# Editing a minibinder against an Aureivirga ester cyclase

The target was an ester cyclase from Aureivirga, possibly a single domain of the protein. The site was mostly a face of β-strands carrying aromatic and aliphatic side chains, bordered by charged residues, loops and helices.

Target sequence: MSETNKQVIKRFINEVLNPNRPELAEEVFNVDATSRGTTSGLFGDNKLKDLKTFAGLYHNAFSDFHVEIKEIFSERDKVFLAIEISGTHDGEDFLGIKAKGKKISWTSFNVYYLKNHKISKHWGVSNLDTRIEMLK

Starting binder, 94 residues: MRRRRRRRSTPRARRLERIIEILAEMMDERFELIQRLAPELEEAIQQYARAKDGEERARLERRIQRLKDRLDSTGDDYRQLTALYRQLKAELDQ

In silico complex, binder last:
């Protein structure tokens, strides 16, 4: 039950997001899933369509893009996830900033809501808005 | 004083404690950001009121809008983090 939900989230991080395999997203997300967060949302209101865009944004900018799970905790239909995201800005422009080979890391806290062991809703917050200065 | 210590010694309780600690750190960081941004917004509004050059006023309008948006989003994040913190603390203290 709650352990299955944790495995779904670990699979999203390790098998979909980190290796840039957004085509596998339907294996972990409900087709109508939504994501919210002012600084760390995975997609806007366009649901799974936005995942490819966001994954591409990170992977195209950071050759060594990586998400590390710092802590994961499941309860009932929710999974709480704390992650650290890191990379070296050596690729495409990122949020209007040209690549200068600088390293960055930032953190986010995330809540995933699951139905039938697939993600139905996500909310998240990160400190990327502050950490982005490291690339300038 | 209630007997909460034994429940906090399990592996599940320790994971919940670590999540709560991370949440608190993010709450503190978001609150500190609000404390920095609010006076920046007030200063930009004052500068806009005194500006006479149209290009300077346009620049200040864009800065004011960015600061407003950032304060709104940071405030929303802080409120949500606080709500989650309280929920998870209640769970830990069970």
């Amino acid at each position: 039950m709650s352990e299955t939900n944790k495995q779904v989230i670990k699979r999203f991080i390790n098998e979909v997001l980190n290796p840039n395999r957004p085509e596998l997203a339907e294996e972990v997300f409900n087709v109508d899933a939504t994501s919210r967060g002012t600084t760390s949302g995975l997609f806007g209101d366009n649901k799974l369509k936005d995942l490819k865009t966001f994954a591409g944004l990170y992977h195209n900018a950071f050759s060594d893009f990586h998400v590390e799970i710092k802590e994961i905790f499941s309860e009932r239909d929710k999974v709480f996830l704390a992650i650290e995201i890191s990379g070296t800005h050596d690729g495409e422009d990122f949020l209007g900033i040209k690549a200068k080979g600088k390293k960055i890391s930032w953190t986010s806290f995330n809540v995933y809501y699951l139905k039938n062991h697939k993600i139905s809703k996500h909310w998240g917050v990160s400190n990327l808005d502050t950490r982005i200065e490291m690339l300038k | 004083m209630r007997r909460r210590r034994r429940r906090r010694s399990t592996p599940r309780a320790r994971r919940l404690e670590r999540i709560i600690e991370i949440l608190a750190e993010m709450m503190d960081e978001r609150f500190e950001l609000i404390q920095r941004l609010a006076p920046e917004l007030e200063e930009a509004i004052q500068q806009y009121a005194r500006a006479k050059d149209g290009e300077e006023r346009a620049r200040l309008e864009r800065r004011i809008q960015r600061l407003k948006d950032r304060l709104d989003s940071t405030g929303d994040d802080y409120r949500q983090l606080t709500a989650l913190y309280r929920q998870l603390k209640a769970e830990l203290d069970q």

All structures and binding effects here were model predictions, and experiments might show otherwise.

The binder laid two helices across the site. Helix 1 ran from the target's F73 and E71, over F109, to D129. Helix 2 ran back past the target's V125 and W123 to E75. Each step edited the parent sequence, meaning the best design up to that point.

## Step 1: R12Y+I22R

Following R12Y+I22R, the binder was predicted to bind far more weakly. In helix 1, R12 had rested on the target's F73 and hydrogen-bonded to the S74 backbone. Tyrosine lost that bond and lay against the target's F73, E75 and F80. Position 22 left the target's small A82 for F109, and the pose shifted. Either edit could have been responsible.

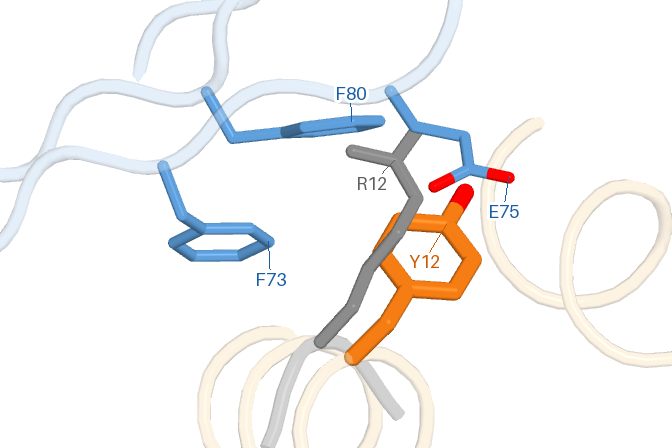
R12Y by the target's F73, E75 and F80, with the old binder laid onto the new pose (old side chain gray, new orange, target residues blue). Throughout, dashed lines are the polar contacts of just the one model drawn; a bond that most other predictions lack is treated as absent in the text.

## Step 2: R12K

With R12K, computed affinity was about maintained. Lysine kept the contact with the target's F73 and traded the backbone hydrogen bond for a salt bridge to E75. Either long, positive side chain seemed to suit this spot, and the parent sequence stayed.

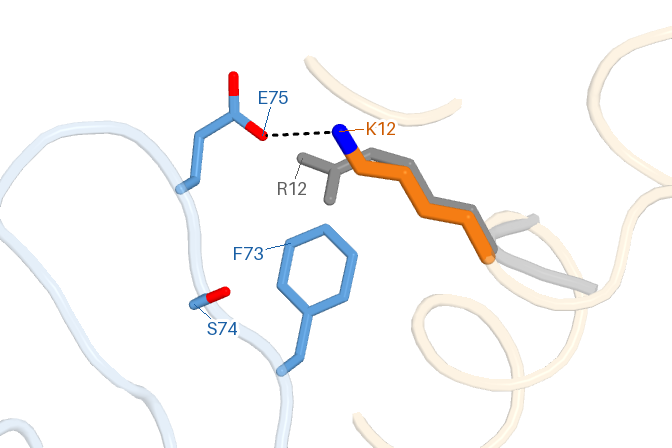
R12K with the target's F73, S74 and E75.

## Step 3: I19Y+D77F

The I19Y+D77F variant's predicted grip was far looser, and it had no reliable placement on the target. I19 had nestled among the target's E71, F80 and F109, while D77, in helix 2, had hydrogen-bonded to T38 and touched V125. One or both new rings may have been too bulky.

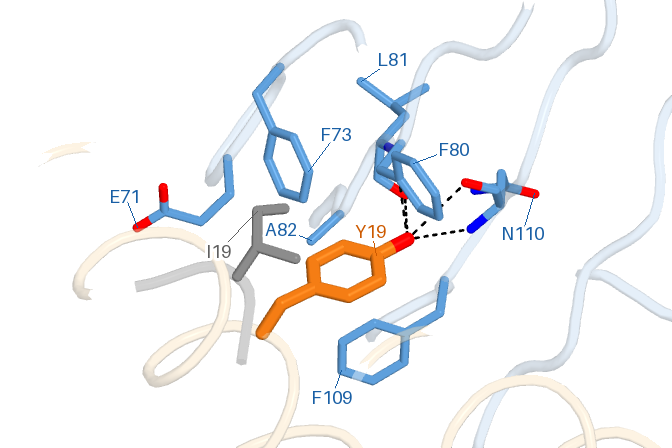
I19Y with the target's E71, F73, F80 and F109.

## Step 4: R70E+L81F

For R70E+L81F, modelled binding deteriorated sharply, again without a dependable pose. Both edits lay in helix 2. Glutamate put a negative charge where arginine had paired with the target's D129, and phenylalanine enlarged a side chain already seated on the target's W123 and V125. Repulsion and crowding were both plausible.

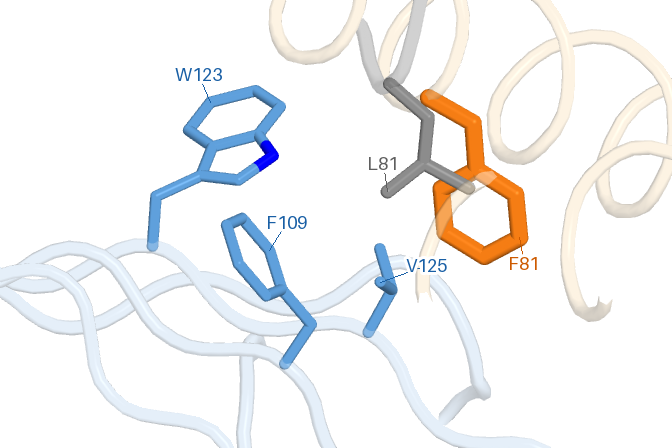
L81F with the target's F109, W123 and V125.

## Step 5: L84I

Predicted binding after L84I was better than that of the parent sequence. In helix 2, leucine had touched the target's F109, V111 and W123. Isoleucine kept F109 and W123 but exchanged V111 for the target's F80, so its branching perhaps fitted these three rings better. The binder's M26 also moved from the target's F109 to T107. L84I was carried forward.

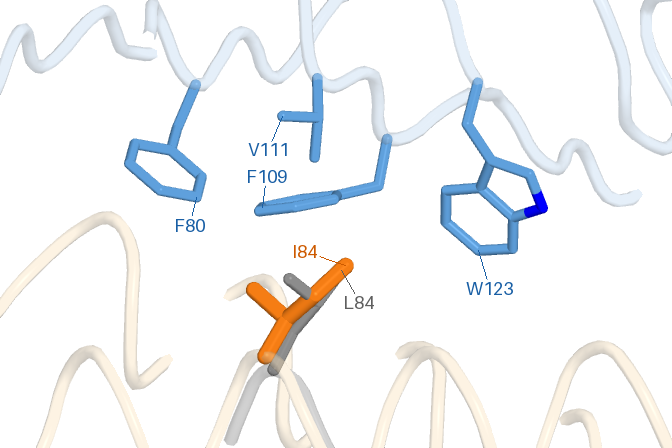
L84I with the target's F80, F109, V111 and W123.

## Step 6: Q80F

Following Q80F, the binder was expected to bind more weakly. This helix 2 glutamine had leaned on the target's W123, and the ring reached F109, N110, V111 and V125 as well. But the pose shifted, and the binder's R12 left the target's F73 and S74. The wider local contact apparently came at the expense of the overall fit.

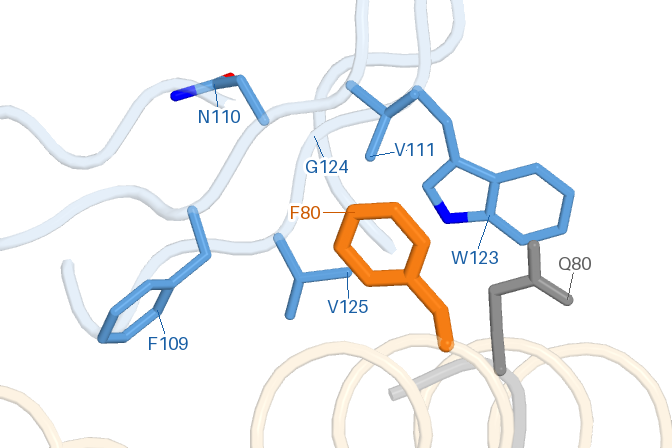
Q80F with the target's F109, V111, W123 and V125.

## Step 7: L16G

L16G left computed affinity about unchanged. The helix 1 leucine had lain against the target's F73, which glycine only grazed. The binder's R15 moved onto that ring and R12 paired with the target's E75, possibly compensating. The edit was not kept.

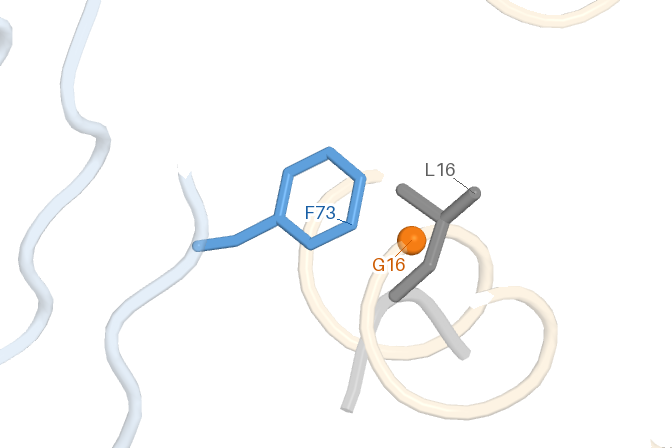
L16G beside the target's F73.

## Step 8: D77F

The D77F variant's modelled grip was far looser. In this parent sequence, aspartate touched only the target's V125, whereas the ring also met G37, T38 and W123. The binder's R70 stopped packing against the target's D129, suggesting that the extra bulk unsettled helix 2. This edit alone could have accounted for step 3, leaving I19Y unresolved.

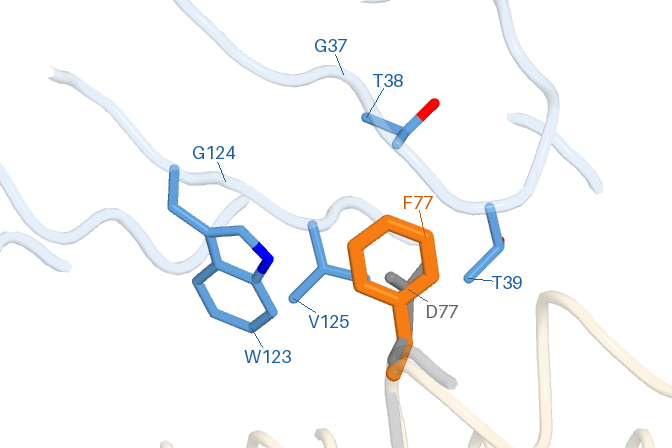
D77F with the target's G37, T38, W123 and V125.

## Step 9: L23F+E29G

For L23F+E29G, predicted binding fell steeply. Both positions were in helix 1. Phenylalanine met the target's F109, as leucine had, while glycine gave up a faint contact with the target's N127 and T130. Crowding at 23 or a floppier helix at 29 might have been the cause.

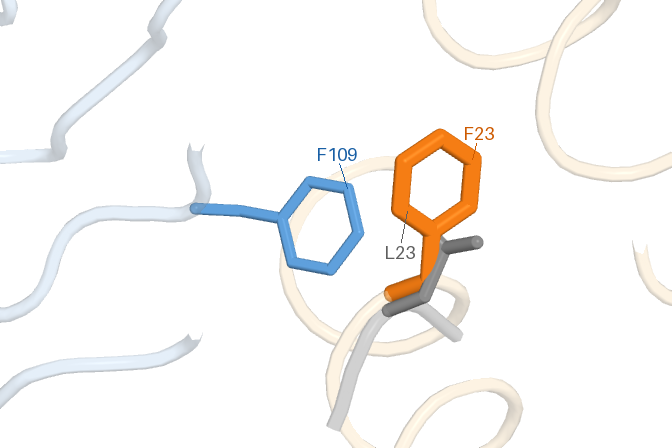
L23F against the target's F109.

## Step 10: M26Q+L33F

Expected binding after M26Q+L33F was far worse than that of the parent sequence. In helix 1, methionine had lain across the target's T107, S108 and V125, a surface that the more polar glutamine scarcely reached. Phenylalanine lost leucine's contact with the target's T130, and the binder's R30 lost its salt bridge to D129. The two edits' effects could not be separated.

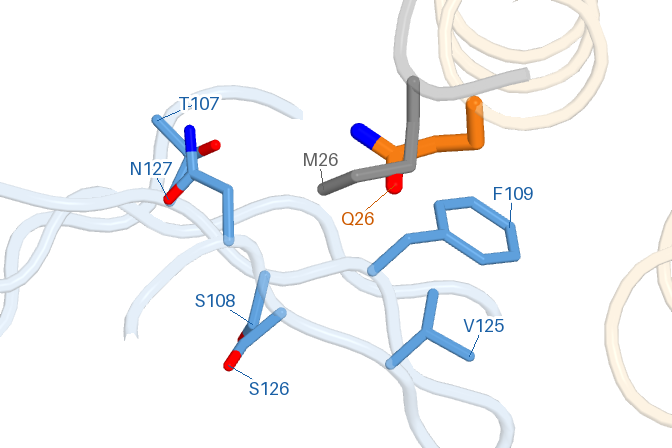
M26Q with the target's T107, S108, F109 and V125.

## Step 11: L23F

Following L23F alone, the binder was predicted to bind far more weakly, so E29G was not needed to explain step 9. The ring still touched the target's F109, but the binder's M26 came away from T107 and S108. Leucine probably filled the available space already.

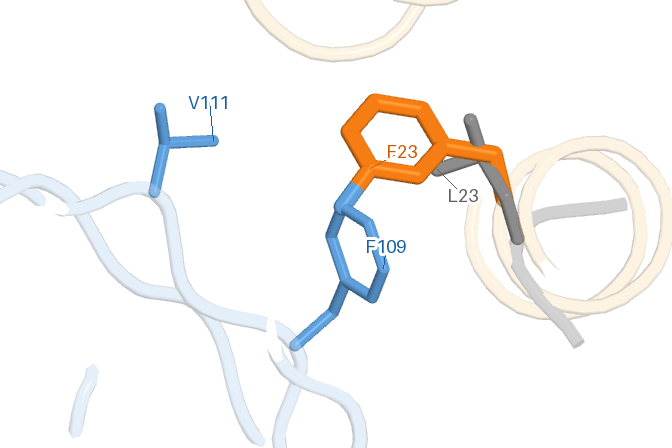
L23F with the target's F109 and V111.

## Step 12: L23Y+I84P

With L23Y+I84P, computed affinity worsened greatly, and no convincing pose emerged. Both original side chains had pressed on the target's F109. Tyrosine put another ring at 23, while proline replaced the isoleucine and would tend to kink helix 2. Either might have sufficed.

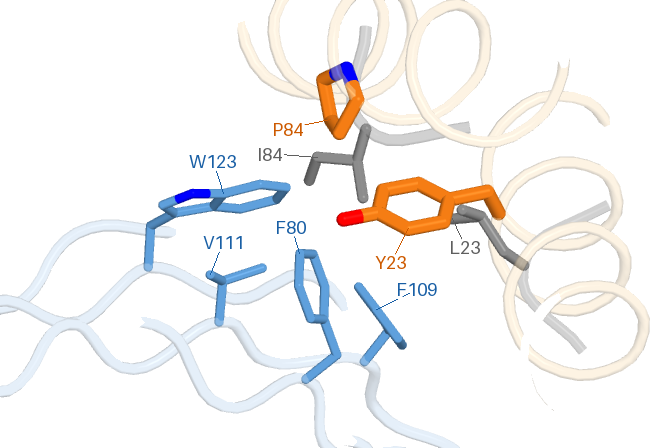
L23Y+I84P with the target's F80, F109, V111 and W123.

## Step 13: D77N

The D77N variant's predicted grip was about as tight as before. Asparagine touched the target's V125 just as aspartate had. Together with step 8, this suggested that a small polar side chain mattered more here than a charge. The parent sequence kept D77.

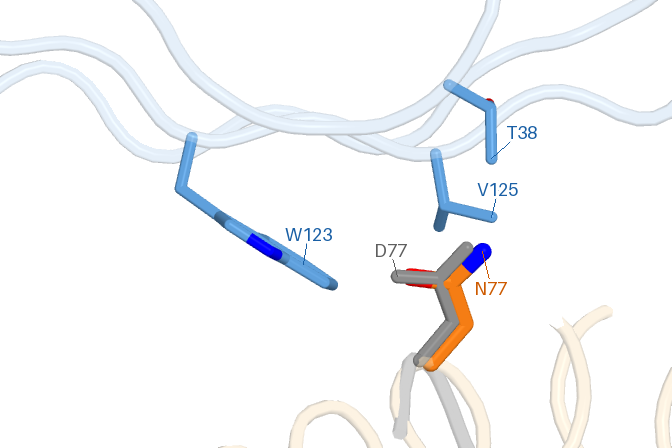
D77N with the target's T38, W123 and V125.

## Step 14: R18K+L88M

For R18K+L88M, modelled binding deteriorated. In helix 1, lysine still touched the target's E71 but lost arginine's salt bridge to it. In helix 2, methionine kept leucine's contact with the target's F80 but not with F73. Either loss could have mattered in these chemically conservative swaps.

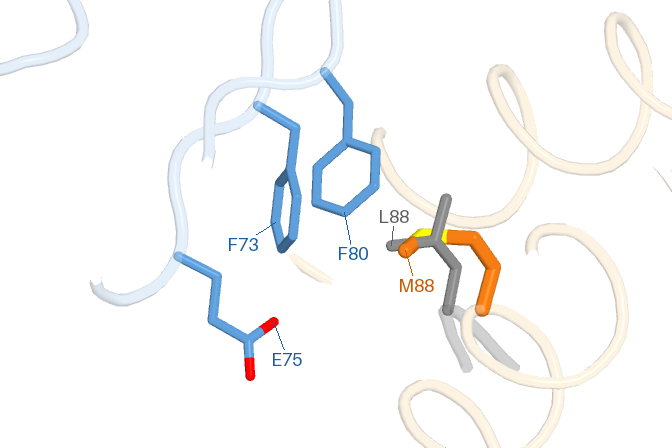
L88M with the target's F73, E75 and F80.

## Step 15: R70W+E91K

Predicted binding after R70W+E91K was better than that of the parent sequence. Tryptophan replaced the salt bridge to the target's D129 with a hydrogen bond and added contact with the target's loop residue L42. Farther along helix 2, lysine turned a like-charge encounter with the target's E75 into a salt bridge, and the binder's R12 paired with E75 too. Both edits made chemical sense, though neither was tested alone, and both were carried forward.

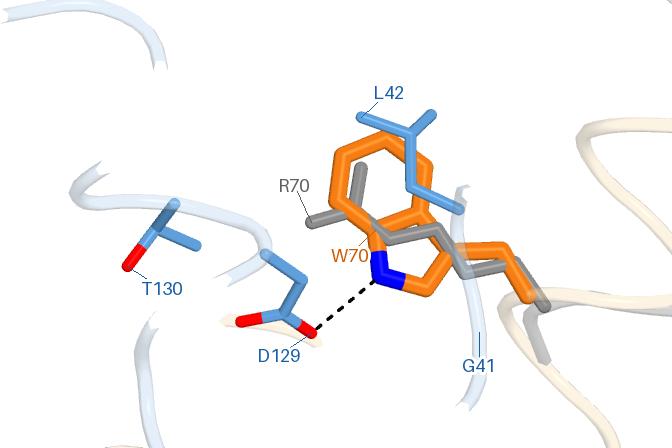
R70W with the target's G41, L42, D129 and T130.

## Step 16: S73L+Q80F

Following S73L+Q80F, the binder was expected to bind far more weakly. In helix 2, leucine exchanged serine's hydrogen bond to the target's G41 backbone for contact with T38. The new phenylalanine again spread from the target's W123 toward F109 and V125. The pose shifted and the binder's R12 left the target's F73, echoing step 6.

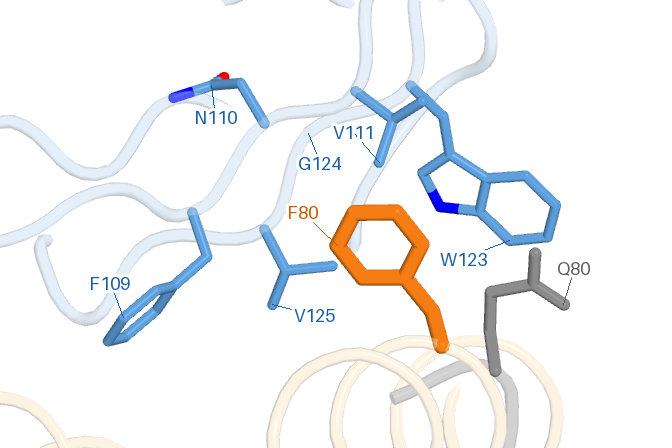
Q80F with the target's F109, V111, W123 and V125.

## Step 17: S73L+D77N

With S73L+D77N, computed affinity was about maintained. Leucine touched the target's S40 instead of bonding to G41. Asparagine stayed on the target's V125 but lost the salt bridge to R36 that aspartate made in this parent sequence. Neither polar link seemed essential, pointing to Q80F as the likelier culprit in step 16. The edits were not kept.

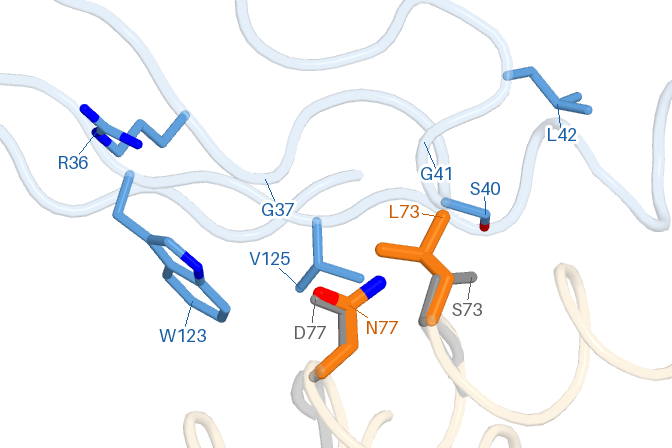
S73L+D77N with the target's R36, S40, G41 and V125.

## Step 18: L23Y+K91E

The L23Y+K91E variant's predicted grip was far looser. Tyrosine stayed on the target's F109 and hydrogen-bonded to the N110 backbone, but the binder's I19 lost F109, and M26 lost T107 and S108. Glutamate at 91 replaced the salt bridge to the target's E75 with like charges. Crowding and repulsion may both have contributed.

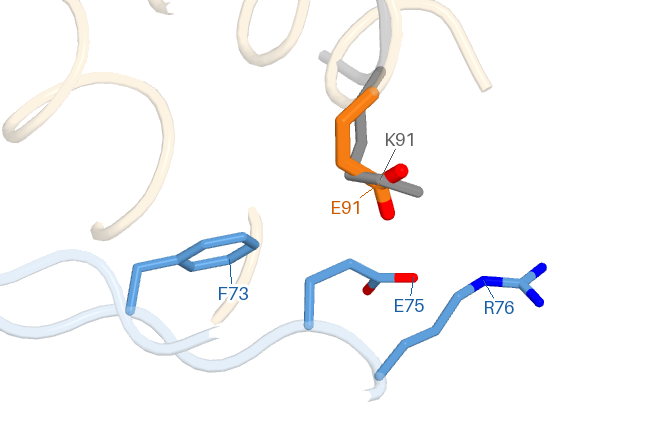
K91E with the target's F73, E75 and R76.

## The final design

The best design was the starting binder with R70W+L84I+E91K. It was predicted to bind better than the start, with a confidently modelled interface.

Final sequence: MRRRRRRRSTPRARRLERIIEILAEMMDERFELIQRLAPELEEAIQQYARAKDGEERARLERRIQRLKDWLDSTGDDYRQLTAIYRQLKAKLDQ

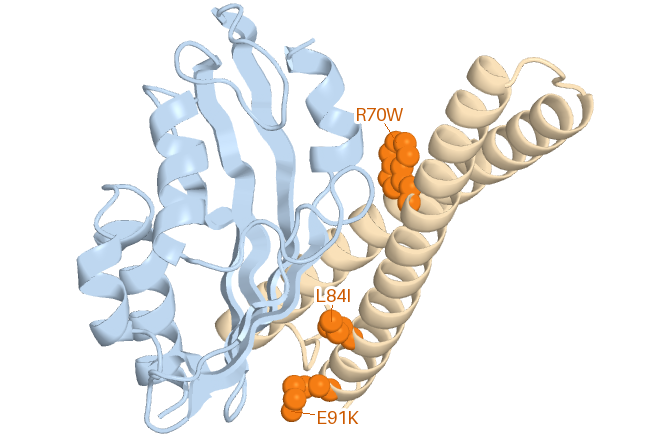
The final complex, target pale blue and binder pale orange, with side chains that differ from the start as orange spheres.

## What this target wants

The predictions favored medium-sized, nonaromatic, hydrophobic side chains over the target's F80, F109, W123 and V125. The binder's I19, L23, M26, L81, I84 and L88 carried this core, with isoleucine preferred to leucine at 84.

At the rim, they favored designs with positive binder residues facing the target's acids: R18 at E71, R30 at D129, and R12 and K91 at E75. Lysine served about as well at 12. Tryptophan at binder position 70, beside the target's L42 and D129, was favored in combination with K91. Position 77 accepted aspartate or asparagine, while 16 and 73 appeared forgiving.

The clearest thing to avoid was an aromatic ring at binder positions 23, 77 or 80, where phenylalanine alone weakened predicted binding even when it touched more of the target. Proline at 84 and glutamate at 70 or 91 also looked unfavorable, though those edits were only tried in pairs.